The starting design was a 70-residue, three-helix minibinder set against a largely helical surface of a Fis family transcriptional regulator from Paraburkholderia. All structures and effects described here came from computational prediction, not measurement.

Target sequence: MPDTKPIRLSAVHSKALLLPMPRQRASDLILRTRLFLERIRSGHVERMLINHLAQVCIIGGLVTRAGHGRLETQTFDTLQRQLVELLLEFDETGVWRELPDALIDGLTRVVNEYDRMLATVRLEVLARASDHLDRLLAIPTTEEPDSGGNGTVPASTRTGATRVTA

Starting binder sequence: SEEERIRRYIRRIRELLRRAEEAESEEELREVLRELLELAAEVSKEESSEPMSEVLYPAKLAIALVSKRA

This is the structural model for those sequences.
């Protein structure tokens, strides 16, 4: 399952960076996030869904620390911690623990804030947060392999920036 | 066995997160972060089964969480 993650800062576009992302792009990103949240509300918990929401929490926290958030940074950190614990518990027991209503409510608040951020925060801020997230997620994987053939993962809609398996 | 190694990695990550929550100095947080990075590198290099690679992601999330505090 490709993990379609936030904007990559791949080119210098001085004026485009001062505006929010195109409306259609923002709509695509938030629709995906809201669909993942709905699956969790319906009781269909999967690693991919949890991973995605954790990334949303990280990006939201980074954007908030940059001065563009309306929730406290601790809100994002608390939810991120809870999602890590959920993943670890699943990895240890093989069973998804039932998610408390408070966690679902908190994730809903974060998704609503992410929605606002995508629509209103200038692209430069989101791109820097996305680049920061990419660096955090790449730390243990080291460099891209060049000598092993084509190991580069395309940035298209079919292949994500991280190695995520179902 | 690999299953036992995976459980040991999981327990180590949880212990490190607990240490980070209880840390009262920047030095303690940096030590926890260093240990998490070493753990993630170990997991990444094992090139083993899908269960081992799936432990890598929670480790990365823990690194992200602690690094924001350090």
């Amino acid at each position: 399952m490709p993990d379609t993650k936030p904007i990559r800062l791949s080119a210098v576009h001085s004026k485009a960076l001062l505006l929010p992302m195109p409306r259609q792009r923002a709509s695509d990103l938030i629709l995906r996030t809201r669909l993942f949240l709905e699956r969790i509300r319906s009781g269909h918990v999967e690693r991919m869904l949890i991973n995605h929401l954790a990334q949303v929490c990280i990006i939201g926290g980074l954007v908030t620390r940059a001065g563009h958030g309306r929730l406290e940074t601790q809100t994002f950190d608390t939810l991120q911690r809870q999602l890590v614990e959920l993943l670890l518990e699943f990895d240890e027991t093989g069973v998804w623990r039932e998610l408390p209503d408070a966690l679902i409510d908190g994730l809903t608040r974060v998704v609503n804030e992410y929605d606002r951020m995508l629509a209103t925060v200038r692209l430069e801020v989101l791109a820097r947060a996305s680049d920061h997230l990419d660096r955090l997620l790449a730390i243990p994987t080291t460099e891209e392999p060049d000598s092993g053939g084509n190991g580069t993962v395309p940035a298209s809609t079919r292949t994500g920036a991280t190695r995520v398996t179902a | 066995s690999e299953e036992e190694r995976i459980r040991r990695y999981i327990r180590r990550i949880r212990e490190l997160l607990r240490r980070a929550e209880e840390a009262e100095s920047e030095e303690e947080l940096r030590e926890v972060l260093r240990e998490l990075l070493e753990l993630a590198a170990e997991v990444s290099k094992e090139e083993s089964s899908e269960p081992m690679s799936e432990v890598l992601y929670p480790a990365k999330l823990a690194i992200a969480l602690v690094s924001k505090r350090a």

Helix 3 of the binder formed the middle of the interface. Its Pro58, Leu61 and Ala64 covered a nonpolar stretch of the target that included Ile58, Val84, Leu87, Leu88 and Leu136. Along the same helix, Tyr57 hydrogen-bonded to target Gln55 and Lys60 to the backbone of target Leu137, while Glu54 and Lys68 formed salt bridges with target Arg47 and Asp77, respectively.

On helix 1, Ile10 and Ile13 rested against target Leu88, Arg14 paired with target Glu85 and Glu92, and Glu21 paired with target Arg81. Helix 2 met the target loop containing Ile139 and Pro140. This design was the first reference, meaning the best design so far, on which each trial was built and against which it was judged.

Trial 1 made the mutation A64I in helix 3, a change predicted to be neutral for binding. Isoleucine kept alanine's contacts with target Ile58 and Leu136 and added Leu137, while binder Leu56 lost touch with target Pro140. The site appeared to accept the extra bulk without rewarding it, and Ala64 stayed.

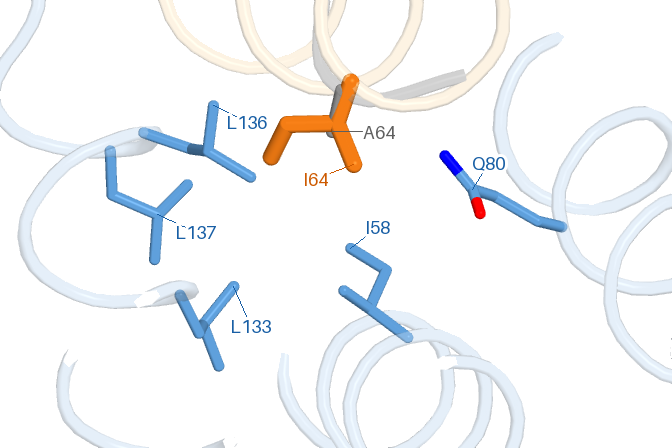
A64I near target Ile58, Leu136 and Leu137, with the old side chain in gray, the new one in orange and target residues in blue. In every panel, a dashed line is a polar contact in that particular model; some don't hold up in repeat predictions, and the text doesn't count them.

Trial 2 compared S67I, also in helix 3, with the reference, and predicted binding was a tie. Serine had only grazed target Leu136, whereas isoleucine settled against it. This added nonpolar contact brought no clear benefit, and the mutation was set aside.

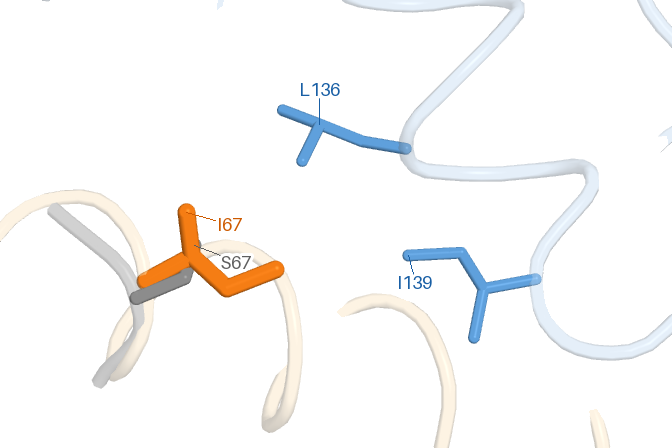
S67I beside target Leu136 and Ile139.

In trial 3, the model suggested that Y57S left recognition of the target about the same. The helix 3 tyrosine had lain against target Asn51 and Leu137 and hydrogen-bonded to Gln55. Serine instead hydrogen-bonded to Asn51, which may have offset the loss of the ring. The reference kept Tyr57.

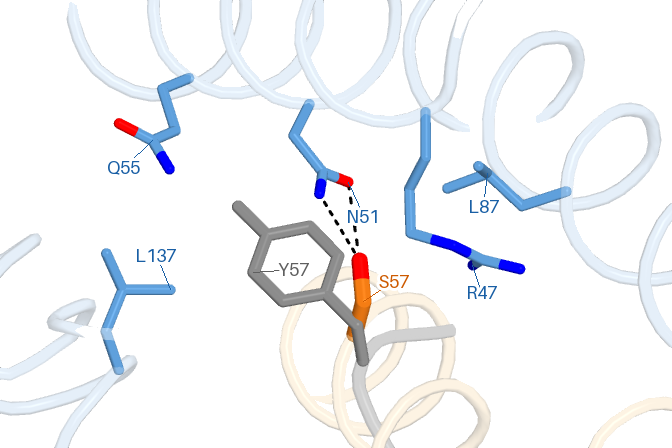
Y57S among target Asn51, Gln55 and Leu137.

Trial 4 introduced S44H in helix 2, and the computed effect was strongly favorable for binding. Serine had touched target Pro140 and hydrogen-bonded to its backbone. Histidine gave up that bond but lay against both Pro140 and Thr141, suggesting that a broad ring suited this target loop better than a small hydroxyl group. S44H was carried forward.

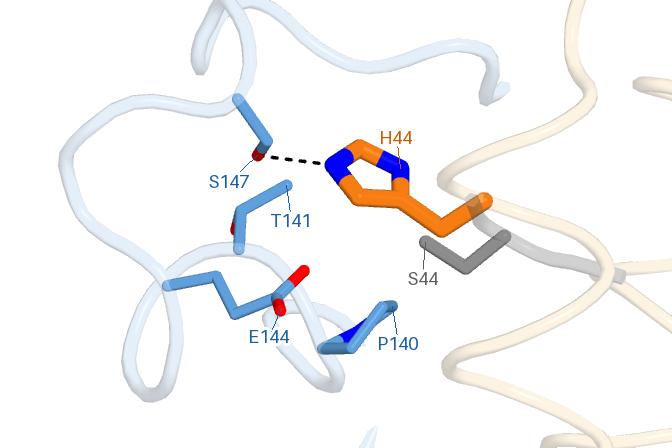
S44H beside target Pro140 and Thr141.

The P58V mutation in trial 5 was predicted to be neutral for binding. Valine met the same target residues as proline, Leu87 and Leu88, so either compact nonpolar side chain seemed adequate at this helix 3 position. Binder Tyr57 lost a hydrogen bond to the backbone of target Asn51. The reference was unchanged.

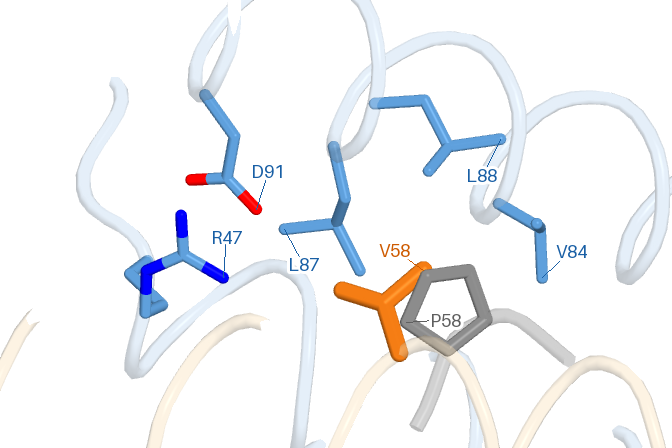
P58V near target Val84, Leu87 and Leu88.

Trial 6 set E47Y with L65E against the reference, which held a large advantage in predicted binding. Binder Glu47 lay in a loop without lasting target contact, while Leu65 on helix 3 touched target Asp77, Gln80 and Arg81. The variant could not be placed reliably and was dropped. A carboxylate near Asp77 may have been unwelcome, but the two mutations were not separated.

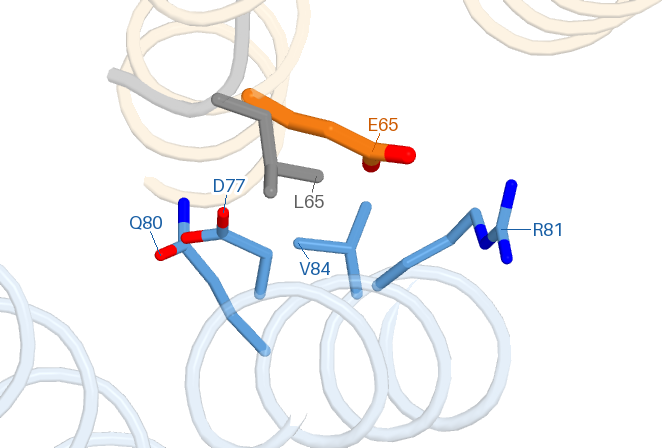
L65E with target Asp77, Gln80, Arg81 and Val84.

For trial 7, the model suggested that R14H greatly hindered recognition of the target. Histidine on helix 1 still touched target Leu88 but lost arginine's salt bridges to Glu85 and Glu92, probably because it is shorter and mostly uncharged. Among other shifts, binder Lys60 lost a hydrogen bond that it made in the reference to the backbone of target Ile139. Arg14 stayed.

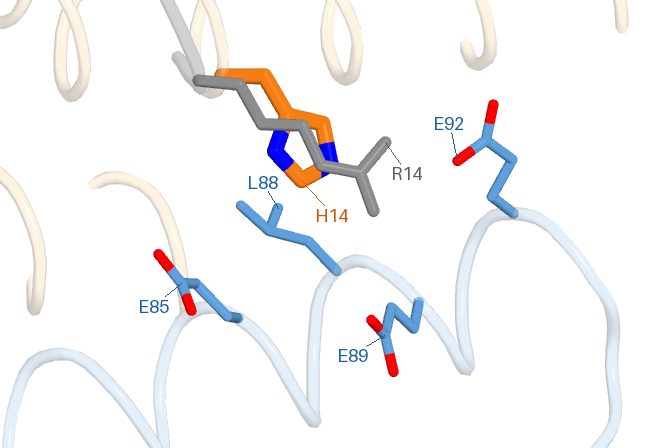
R14H among target Glu85, Leu88 and Glu92.

Trial 8 introduced I10V in helix 1, with a favorable computed effect on binding. Valine kept the contacts with target Leu88 and Glu92 but no longer reached Asp91, and binder Arg14 came away from Leu88. Less nonpolar bulk beside an acidic group may have helped, though the contacts alone did not explain the gain. I10V joined S44H in the reference.

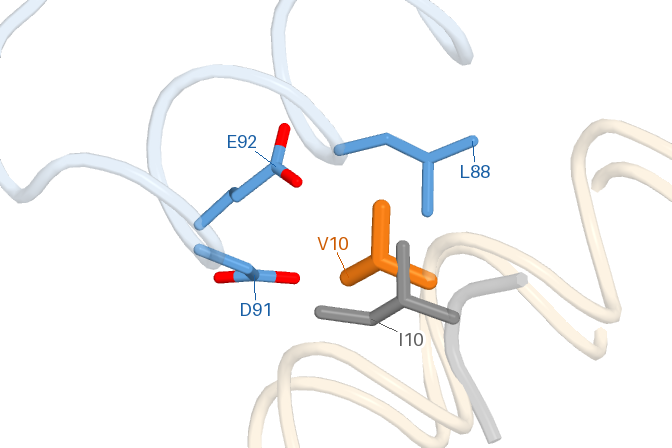
I10V beside target Leu88, Asp91 and Glu92.

In trial 9, V10K and P58I together were predicted to hurt binding severely. Binder Val10 and Pro58 had both rested on target Leu88, from helices 1 and 3, and the variant had no dependable placement. A charge beside that leucine, crowding by isoleucine, or both could have been responsible. Neither mutation was kept.

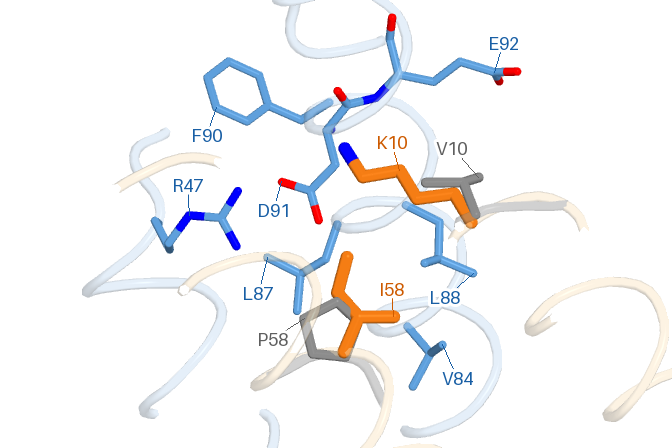
V10K and P58I, with the variant laid onto the earlier design's pose, near target Leu87, Leu88, Asp91 and Glu92.

Trial 10 weighed E21W against the reference, and the advantage in predicted binding went to the reference. Tryptophan on helix 1 spread across target Asp77, Thr78 and Arg81 but gave up glutamate's salt bridge to Arg81. Binder Arg14 gained a bridge to target Glu89, while binder Lys60 lost its bond to target Ile139. The new contacts apparently did not repay the losses, and Glu21 stayed.

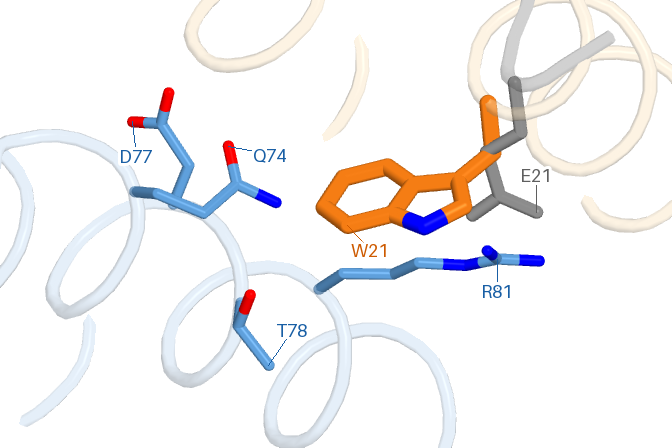
E21W near target Asp77, Thr78 and Arg81.

In trial 11, the model suggested that K60Y in helix 3 strongly hindered recognition. Lysine had hydrogen-bonded to the backbone of both target Leu137 and Ile139. Tyrosine kept the Leu137 bond and added contact with Pro140, but lost the Ile139 bond. A rigid ring tipped with a hydroxyl seemed a poor substitute for a flexible amine, and it was not adopted.

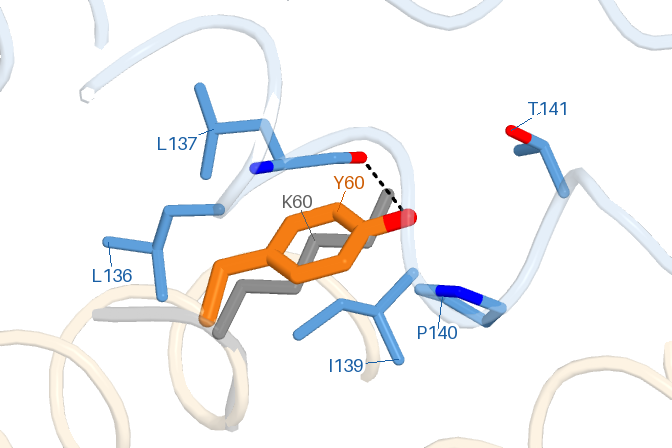
K60Y beside target Leu137, Ile139 and Pro140.

Trial 12 introduced K60W, and the computed effect was strongly unfavorable for binding. Tryptophan still touched target Leu137, but replaced both of lysine's backbone hydrogen bonds with one to Leu136. The binder shifted, and its Tyr57 left target Leu137. The bulky indole probably could not reproduce lysine's geometry, so Lys60 remained.

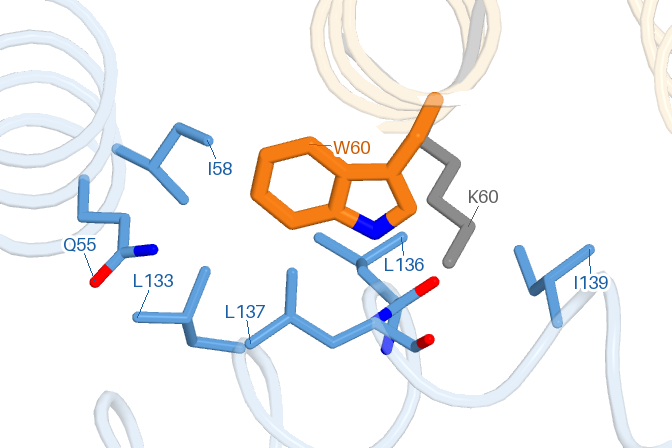
K60W among target Leu136, Leu137 and Ile139.

The E54N mutation in trial 13 was predicted to help binding. At this helix 3 position, asparagine stayed against target Arg47, with a hydrogen bond from the binder's backbone in place of the salt bridge. Glu54 had been close to target Asp91 in the starting design, so relief of repulsion between like charges was a plausible reason. E54N entered the reference.

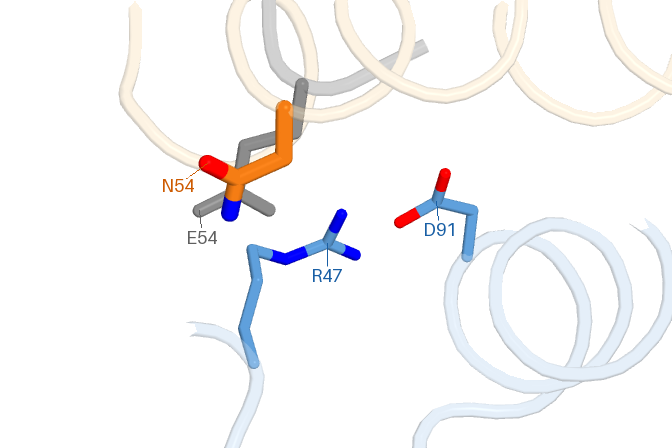
E54N with target Arg47 and Asp91.

Trial 14 compared K60L with the reference, and predicted binding favored the reference by a wide margin. Leucine, whose side chain cannot hydrogen-bond, lost the links to target Leu137 and Ile139 and ended up against Val84 as the binder moved. Together with the aromatic replacements, this suggested that Lys60 anchored the binder to the target backbone. It was retained.

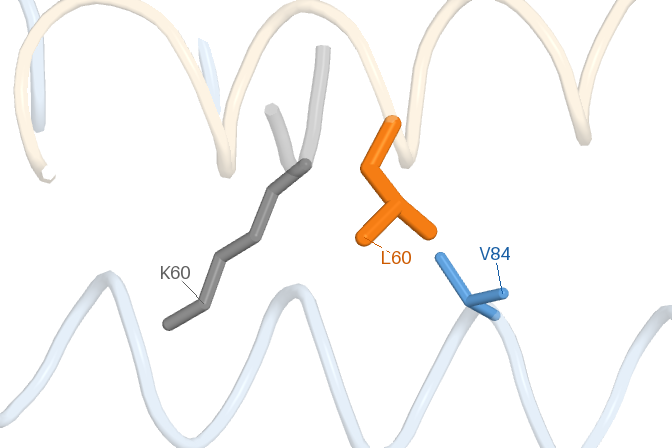
K60L near target Val84, with the old binder laid onto the new pose.

For trial 15, the model suggested that V55N greatly hindered recognition of the target. Valine on helix 3 had rested against target Asp91, which asparagine scarcely reached. Binder Lys60 also lost its hydrogen bond to target Ile139, despite some new packing elsewhere. The polar replacement may have altered how the helix was seated, and Val55 stayed.

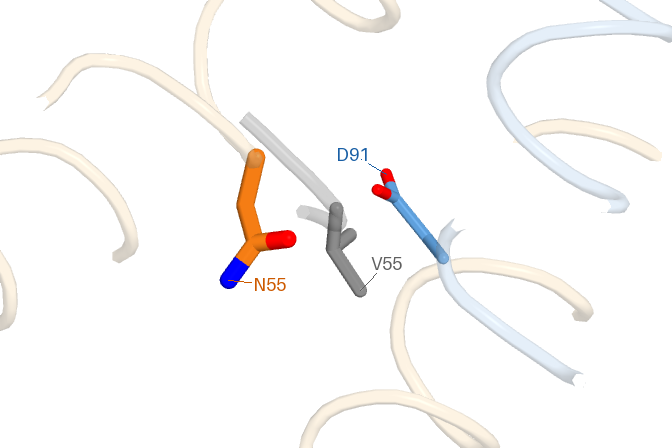
V55N beside target Asp91.

Trial 16 combined P58V and K68Q in helix 3, with a favorable computed effect on binding. Val58 kept proline's contacts with target Leu87 and Leu88. Gln68 stayed against target Arg65, exchanged the salt bridge with Asp77 for a hydrogen bond, and lost the bond to Gln80. Binder Arg14, Ala64 and Leu65 gained contact with target Leu88, Ile58 and Val84, respectively, suggesting a closer fit. P58V alone had been neutral on an earlier reference, but K68Q was not tried alone, so the gain belonged to the pair. Both were carried forward.

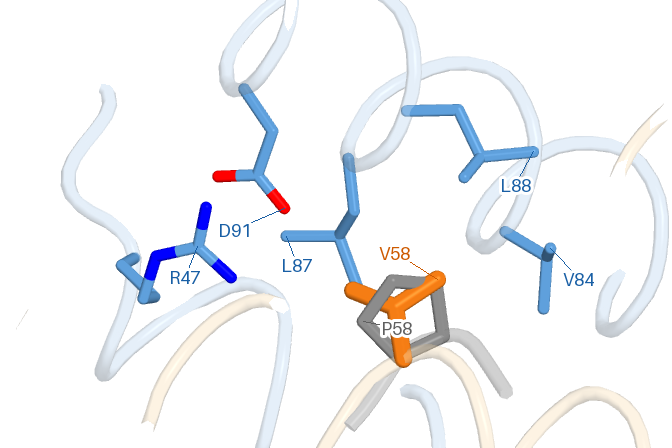
P58V among target Val84, Leu87, Leu88 and Asp91.

In trial 17, L37I and R69K together were predicted to be neutral for binding. Isoleucine on helix 2 lost leucine's contact with target Ile139, and binder Lys60 also stopped packing against that residue. Position 69 on helix 3 made no persistent target contact with either side chain. The lost packing seemed dispensable here, and the reference stood.

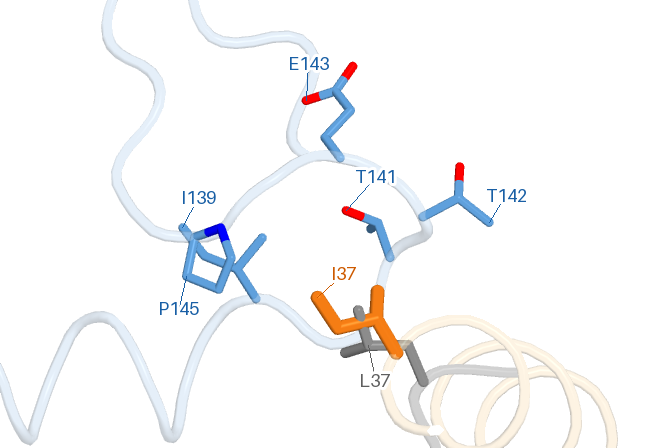
L37I near target Ile139, Thr141 and Thr142.

Trial 18 matched L65I against the reference, and predicted binding came out about even. Isoleucine on helix 3 kept target Gln80 and Val84 but lost Arg81. Binder Gln68 gained contacts with target Leu62 and Arg65, while some packing elsewhere fell away. These changes may have cancelled out, and Leu65 stayed.

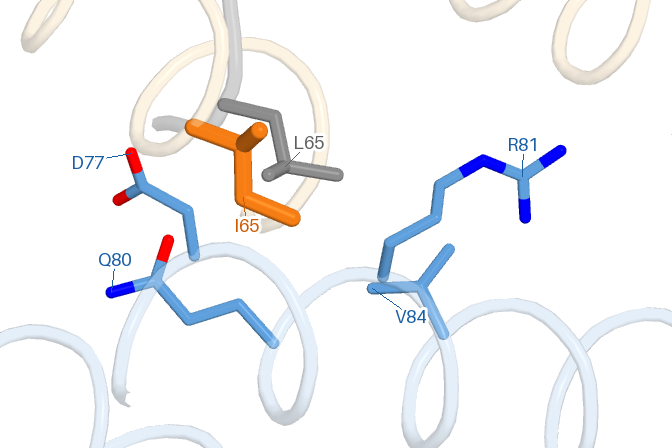
L65I beside target Gln80, Arg81 and Val84.

In trial 19, the model suggested that Y57L with A64M, both in helix 3, strongly hindered recognition. Leu57 kept target Asn51 but lost Leu137 and the hydrogen bond to Gln55. Met64 met target Leu62 and Leu133 instead of Ile58 and Leu136, and the binder shifted, shedding contacts on helices 1 and 2. Each position had tolerated a different single mutation, so the cause could not be assigned to either. The pair was discarded.

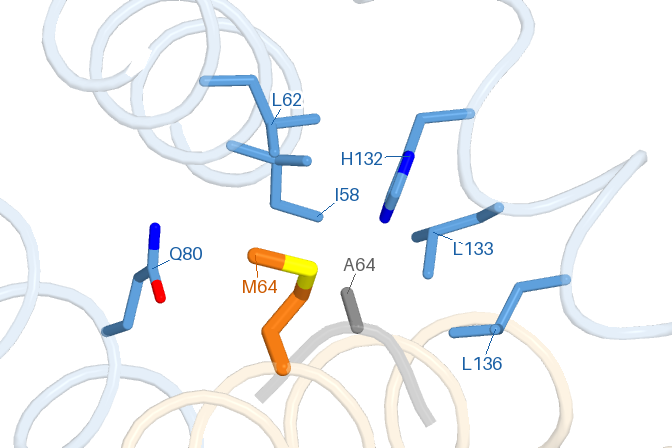
A64M among target Ile58, Leu62, Leu133 and Leu136.

The best design overall came from trial 16. It carried I10V, S44H, E54N, P58V and K68Q, had a confidently modelled interface, and was predicted to bind far better than the starting design.

Final binder sequence: SEEERIRRYVRRIRELLRRAEEAESEEELREVLRELLELAAEVHKEESSEPMSNVLYVAKLAIALVSQRA

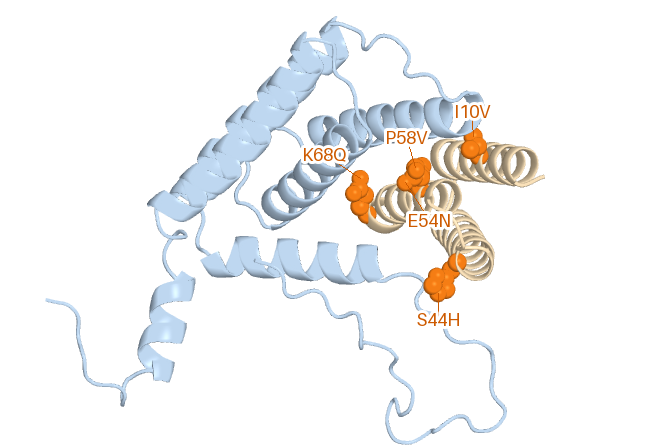
The whole final complex, with the target in pale blue, the binder in pale orange and side chains that differ from the start as orange spheres.

The predictions favored a binder that covered the target's nonpolar stretch with modestly sized aliphatic side chains. Binder Val10, Ile13 and Val58 gathered around target Leu88, binder Leu61 and Leu65 covered target Val84, and binder Ile63 and Ala64 met target Leu136, although positions 13, 61 and 63 were never varied. Extra bulk from isoleucine at binder position 64 or 67 brought no clear gain.

Around that core, they favored specific polar partners: Lys60 for the backbone of target Leu137 and Ile139, Arg14 for target Glu85 and Glu92, and Glu21 for target Arg81. Histidine at binder position 44, against target Pro140, gave the largest predicted improvement. Neutral amides were preferred at position 54 and, in combination with Val58, at position 68.

The predictions argued against aromatic residues or leucine at binder position 60, against giving up the salt bridges at 14 and 21, and against asparagine in place of Val55. Each of those variants lost the hydrogen bond to the backbone of target Ile139, which makes that bond worth watching. Charges at binder positions 10 and 65, and Leu57 with Met64, also warranted caution, though that evidence came only from paired mutations.